User: The target is the hydrogenase maturation factor HypA from Crocosphaera subtropica: MHELGITQNIVAIVLEQARGASVKRVTLEIGKLSAIMPEAIRFCFDICCQDTLLEGVTLEIIETEGKGKCRHCGHEIRLSQPFGQCDRCDSFELDIIQGQELQIKEMEVEELCV

The starting antibody Fv has a heavy chain (HC) and a light chain (LC), each numbered sequentially: VH: QVQLQESGPGLVKPSETLSLTCTVSGFSINEYLWHWVRQAPGKGLEWLGVIISDGVTEYNTPFTSRLTISVDTSKNQFSLKLSSVTAADTAVYYCARSVDYSLDHWGQGTLVTVSS VL: EIVLTQSPDFQSVTPKEKVTITCRASQSVENFLHWYQQKPDQSPKLLIKHVSTLVSGIPSRFSGSGSGTDFTLTINSLEAEDAATYYCQQNYTGRSTFGQGTKLEIK

Structure prediction before any mutation:
Amino acid sequence: MHELGITQNIVAIVLEQARGASVKRVTLEIGKLSAIMPEAIRFCFDICCQDTLLEGVTLEIIETEGKGKCRHCGHEIRLSQPFGQCDRCDSFELDIIQGQELQIKEMEVEELCV
Amino acid sequence: QVQLQESGPGLVKPSETLSLTCTVSGFSINEYLWHWVRQAPGKGLEWLGVIISDGVTEYNTPFTSRLTISVDTSKNQFSLKLSSVTAADTAVYYCARSVDYSLDHWGQGTLVTVSS
Amino acid sequence: EIVLTQSPDFQSVTPKEKVTITCRASQSVENFLHWYQQKPDQSPKLLIKHVSTLVSGIPSRFSGSGSGTDFTLTINSLEAEDAATYYCQQNYTGRSTFGQGTKLEIK
């Protein structure tokens, strides 16, 4: 399991991009075909944020559905696994077009009021 | 089929360490989060803590000084040690797994009695 | 710590009637709220995950609703087999908590 290492990298990126500002919320996008367990990422995120500028930050995770596109007929189908069968022409030749995401979609920093 | 089975001594003396093991079959312990939950006789459920296969843990606040949860990936097991027990630690102890943030599989529970 | 307070603690209910159990969180847990059923001498059983998603194999008379801090478990047309203790649970942070439980009995 590598969710701890993934989370450490995410936290490092967020801290660098925040440039010392306090971060309110981080939104991650994780595809359902990525083999990454969102619950484990959330669990590790809370721990990795301790004693950093991210302590107490809100983590939002958006899980994206798996989608394939048939190479033979161009039909799009939903996938629960990184393989499947086209429901229009029965082909197994699919391109995965969605569901492998692992990215920081956005981060919200606190504005300093004067 | 996922099966979780608690094992360990049913009787522990006060001030000693309560030690339990949960044996997981049907899945790899690497793929989920693993929890301990207890229930004193006639009382509600009390969450104790969680571990992932990387060894990362989180404990319920009152237990942080006494509780250790560990994982042995080679045996597909995770374990609980609770030190300095008293009669208040008498309970049924459950192991459980989480996927999708909910506890979808539970062991059958094992009663541990703390008594002289 | 996020405290979950269930209401009522105990309810005696006539078969075939609608039952409502509430769970209030001390702070927002978004949709990280789950419901469990526990019969005497049995392990808890997951009924509903993420507020309203019925687990496969659970009768459709069970439903859940709510958001944020206020959540409800509903049993439409209570059956005798539904006599049990019900718990809500949050997993919004790394430290999960359970409500104190609601015991349902059949009149």

Model: Every structure and outcome here is computed, with no laboratory measurement behind it.

User: If you try HC Ser98 to Phe, what do you anticipate for binding?

Model: A predicted decline. This CDR-H3 serine hydrogen-bonds to target Glu39. Phenylalanine has no hydroxyl and is much bulkier, which may explain the loss, though the mutant cannot be placed reliably on the target. Serine stays.

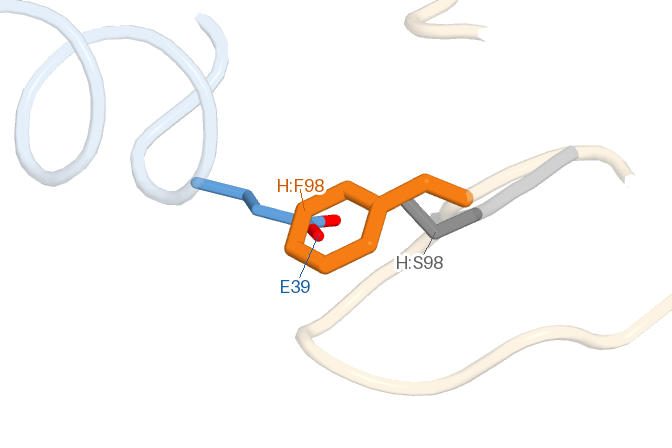
HC Ser98 to Phe, overlaid on the earlier pose, with the old side chain gray, the new one orange and target Glu39 blue. Dashes in these pictures mark polar contacts in a single prediction; some don't hold up in repeat predictions, and the text doesn't count them.

User: Does binding get worse or better with HC Ile52 to Val?

Model: Far worse, according to the prediction. The isoleucine, in CDR-H2, rests against target Phe43. Trimming it may loosen that contact in this design, but there is no dependable model of the mutant complex to confirm that. Isoleucine stays.

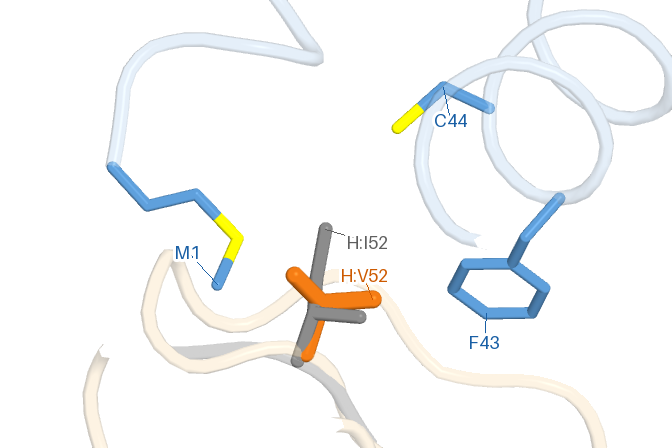
HC Ile52 to Val, overlaid on the earlier pose, with target Met1, Phe43 and Cys44.

User: How does HC Asp54 to Glu change engagement with the target?

Model: It strengthens predicted engagement. The CDR-H2 aspartate touches target Met1 and Leu4 and hydrogen-bonds to the Leu4 backbone. Glutamate touches target His2 and Leu4 and bonds to the backbones of both Glu3 and Leu4. Its longer reach seems to outweigh the nearby negative charge of Glu3. This mutant becomes the working design.

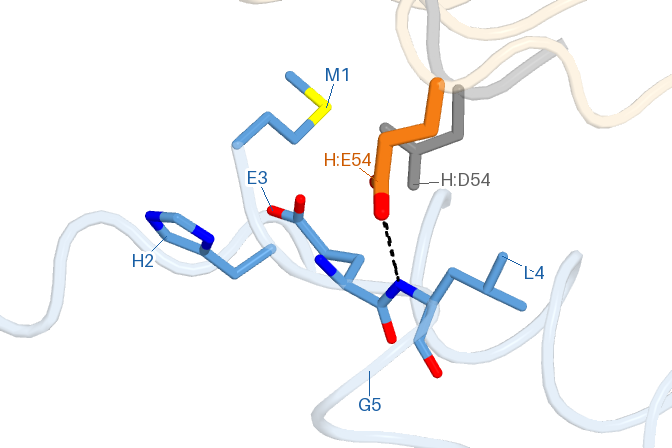
HC Asp54 to Glu, with target Met1, His2, Glu3 and Leu4.

User: Will LC Gly94 to Ala let the binder engage more strongly?

Model: No, it is predicted to engage far less strongly. This CDR-L3 glycine only grazes target Asp46, and the mutant's placement is uncertain, so the contacts do not explain the drop. Glycine stays.

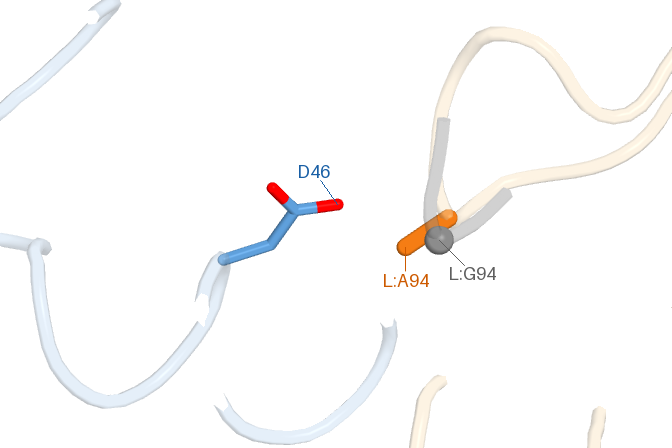
LC Gly94 to Ala, overlaid on the earlier pose, with target Asp46.

User: What do you anticipate from HC Leu33 to Ala?

Model: A large decline in predicted binding. This CDR-H1 leucine nestles against target Met37, Glu39, Ala40 and Phe43. Alanine is probably too small to cover that patch, and no reliable binding arrangement emerges. The working design keeps leucine.

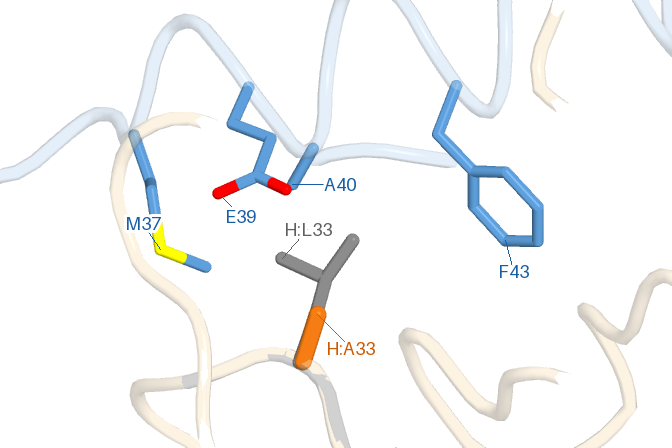
HC Leu33 to Ala, overlaid on the earlier pose, with target Met37, Glu39, Ala40 and Phe43.

User: Is binding worse or better with LC Thr93 to Arg?

Model: Better, as modelled. Threonine in CDR-L3 scarcely reaches target Asp46. Arginine forms a salt bridge with it, lies against target Gly56 and hydrogen-bonds to the backbone of target Val57. A long, positive side chain appears well suited to reaching both the acid and the loop. It joins the working design.

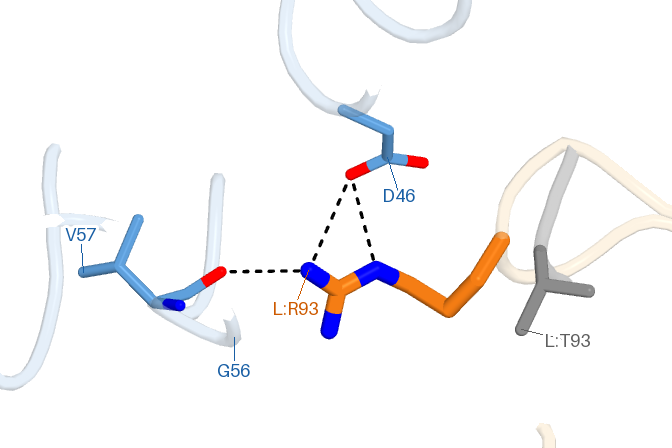
LC Thr93 to Arg, with target Asp46, Gly56 and Val57.

User: How does LC Gly94 to Ala change engagement in this working design?

Model: It strengthens computed engagement. Where glycine only brushes target Phe43 and Asp46, alanine packs against both and its backbone hydrogen-bonds to Asp46, although HC Tyr101 loses a hydrogen bond to target Arg42. LC Arg93 is the only difference from the earlier attempt, so it may hold the loop where the added methyl fits. Alanine is carried forward.

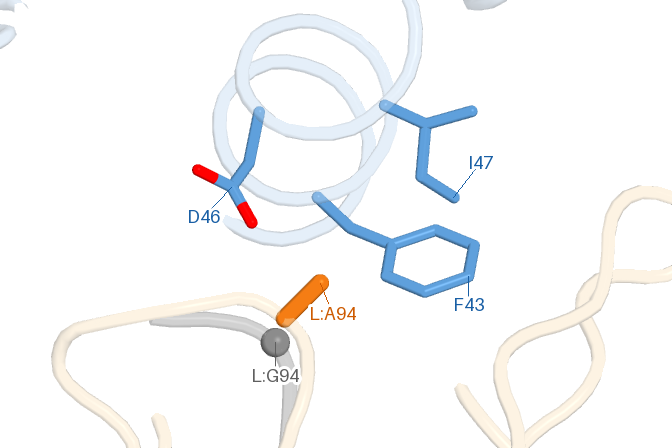
LC Gly94 to Ala, with target Phe43, Asp46 and Ile47.

User: Will LC Arg93 to Tyr make the binder engage more strongly?

Model: No, far less strongly in the prediction. The mutant has no trustworthy pose, but neutral tyrosine cannot replace the salt bridge to target Asp46, and it probably also forfeits arginine's hydrogen bonds to the backbones of target Gly56 and Val57. Arginine stays.

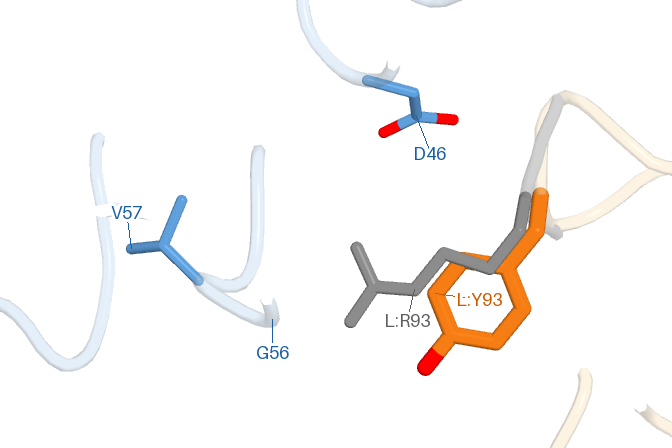
LC Arg93 to Tyr, with target Asp46, Gly56 and Val57.

User: If you combine HC Tyr32 to Gly, HC Ile52 to Leu and HC Ser53 to Gly, what do you expect?

Model: A predicted improvement. HC position 32 skims target Met37 both before and after, position 52 shifts its packing from target Phe43 to Ala40, and position 53 gives up a faint contact with target Met1. HC Glu54 also stops packing against target Leu4. These contacts offer no clear explanation, and no single substitution can take the credit. All three enter the working design.

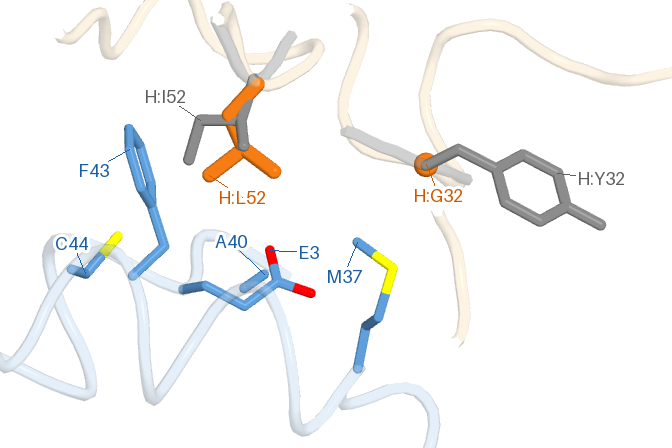
HC Ile52 to Leu and HC Tyr32 to Gly, with target Glu3, Met37, Ala40, Phe43 and Cys44.

User: Does HC Leu52 to Thr make binding worse or better?

Model: Most likely neither, by the prediction. Threonine contacts target Phe43 instead of Ala40, while HC Val99 gains packing against target Met37, perhaps an even trade. Threonine is about the size of valine, so the earlier valine result probably reflects its surroundings more than a strict size requirement. Leucine stays.

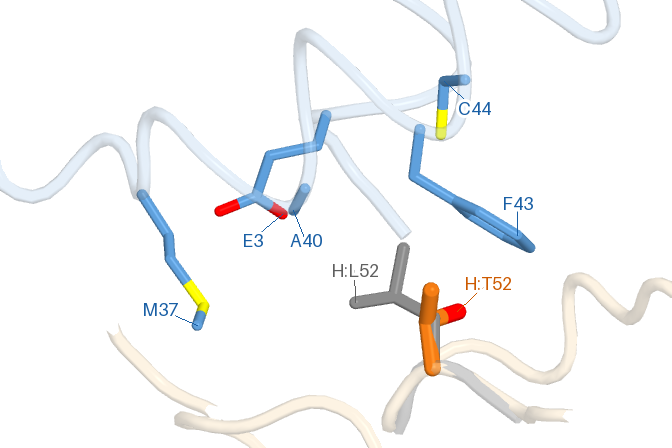
HC Leu52 to Thr, with target Glu3, Met37, Ala40, Phe43 and Cys44.

User: How do HC Leu33 to Pro, LC Glu30 to Asn and LC Arg93 to Tyr together change engagement?

Model: They greatly weaken predicted engagement. Proline keeps leucine's contacts with target Met37 and Glu39 but loses Ala40 and Phe43. Asparagine, in CDR-L1, drops a marginal contact with target Thr58. Tyrosine only grazes target Asp46, without arginine's salt bridge or backbone bonds.

Elsewhere, HC Val99 and LC Asn91 lose hydrogen bonds to target Glu39, and LC Tyr92 loses its backbone bond to target Arg42. HC Leu52 gains packing with Phe43 and HC Tyr101 a bond to Arg42, apparently too little to compensate. The blame cannot be divided from this mutant, and none of its substitutions is kept.

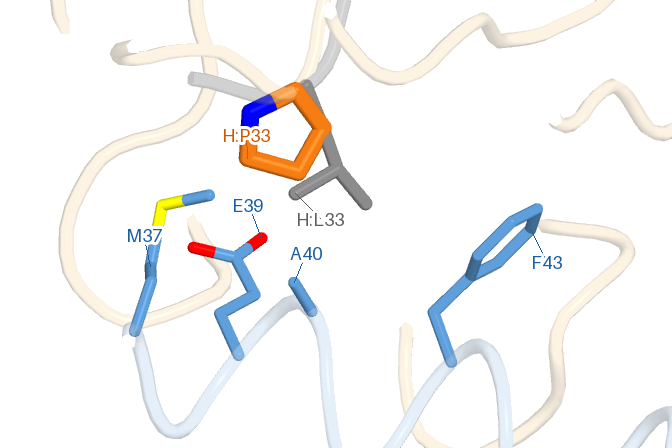
HC Leu33 to Pro, with target Met37, Glu39, Ala40 and Phe43.

User: Will HC Glu58 to Arg give stronger engagement?

Model: No, it is expected to be weaker. Both side chains lie against target Phe43 from CDR-H2, and arginine adds a salt bridge to target Asp46. HC Tyr101 gains a hydrogen bond to target Arg42, but the backbone bonds from LC Tyr92 to Arg42 and LC Ala94 to Asp46 disappear. The new arginine may disturb CDR-L3, which already engages that aspartate. Glutamate stays.

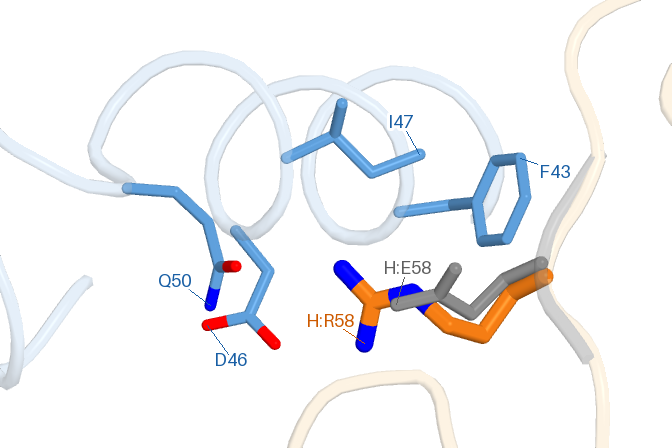
HC Glu58 to Arg, with target Phe43, Asp46, Ile47 and Gln50.

User: What do you anticipate from LC Arg93 to Tyr alone in the current working design?

Model: A decline in computed binding. Tyrosine rests against target Asp46, but the salt bridge and the bonds to the target's Gly56 and Val57 backbones are gone, as is the LC Tyr92 backbone bond to target Arg42. Packing alone seems a poor replacement for those polar contacts, so arginine remains.

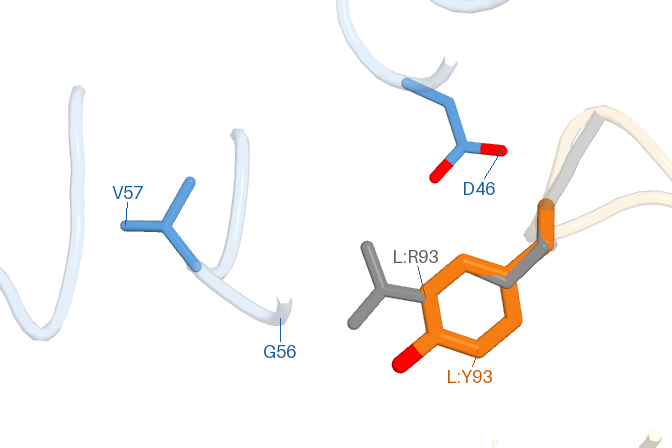
LC Arg93 to Tyr, with target Asp46, Gly56 and Val57.

User: Is binding worse or better with HC Gly32 to Asp, HC Glu54 to Asp and HC Tyr101 to Glu?

Model: Far worse, as predicted. HC Asp32 skims target Met37, as glycine does. HC Asp54 loses the contact with target His2 and the bonds to the Glu3 and Leu4 backbones, yet stays near Glu3's negative charge. HC Glu101 keeps its contacts with target Glu39 and swaps packing against target Arg42 for a salt bridge.

HC Leu52 gains contact with target Phe43, but HC Leu33 loses target Met37 and Ala40, and LC Asn91 loses its bond to Glu39. Extra negative charge near an acidic surface may contribute, though no substitution is isolated here. All three are dropped.

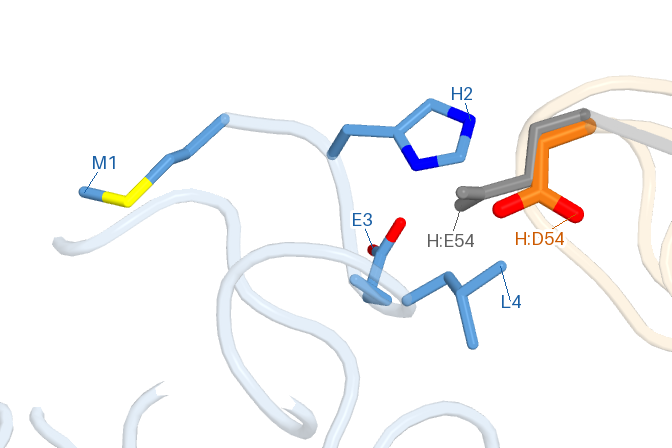
HC Glu54 to Asp, with target Met1, His2, Glu3 and Leu4.

User: How does HC Val99 to Leu change engagement?

Model: It leaves predicted engagement about the same. Either CDR-H3 residue bonds to target Glu39 through its backbone, which may be why the swap matters little, even though HC Leu33 loses contact with target Met37. Valine stays.

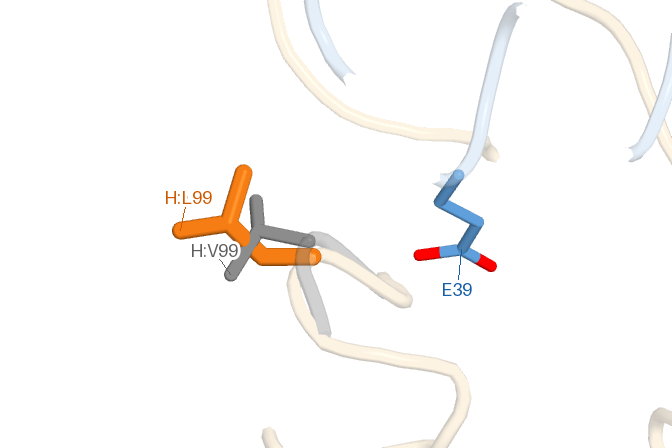
HC Val99 to Leu, with target Glu39.

User: Which design ranks best overall?

Model: The working design, which is predicted to bind far better than the start. It carries HC Tyr32 to Gly, Ile52 to Leu, Ser53 to Gly and Asp54 to Glu, plus LC Thr93 to Arg and Gly94 to Ala.

Its sequence is: VH: QVQLQESGPGLVKPSETLSLTCTVSGFSINEGLWHWVRQAPGKGLEWLGVILGEGVTEYNTPFTSRLTISVDTSKNQFSLKLSSVTAADTAVYYCARSVDYSLDHWGQGTLVTVSS VL: EIVLTQSPDFQSVTPKEKVTITCRASQSVENFLHWYQQKPDQSPKLLIKHVSTLVSGIPSRFSGSGSGTDFTLTINSLEAEDAATYYCQQNYRARSTFGQGTKLEIK

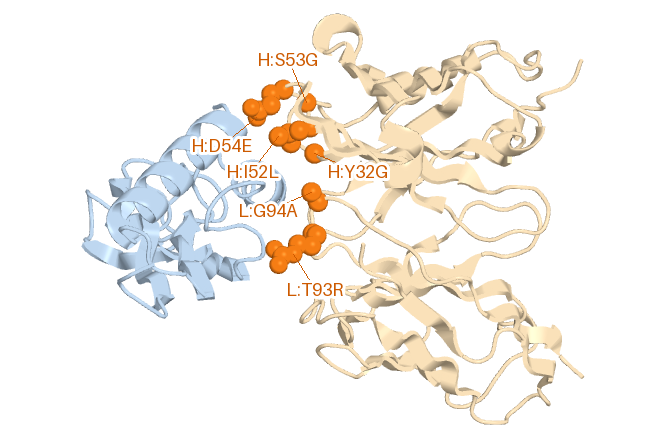
The whole final complex, with the target pale blue, the binder pale orange and side chains that differ from the start as orange spheres.

User: What does this target want from a binder?

Model: The predictions favor hydrophobic cover over target Met37, Ala40 and Phe43, supplied by HC Leu33 with HC Val50, Leu52 and Val56. They favor hydrogen-bond donors around target Glu39, from the small HC Ser98, the backbone of HC residues 99 to 101 and LC Asn91. The aromatic HC Tyr101, LC Phe32 and LC Tyr92 pack against target Arg42.

At the target's N-terminus, they prefer glutamate to aspartate at HC 54, apparently for its reach to the backbone. At target Asp46, they prefer arginine at LC 93, with alanine at LC 94 helping only once that arginine is present.

HC 52 tolerates threonine and HC 99 leucine in the final design. The predictions argue against shrinking HC Leu33, putting a bulky ring at HC 98, using tyrosine at LC 93 or adding arginine at HC 58, where a new salt bridge comes with the loss of existing backbone hydrogen bonds.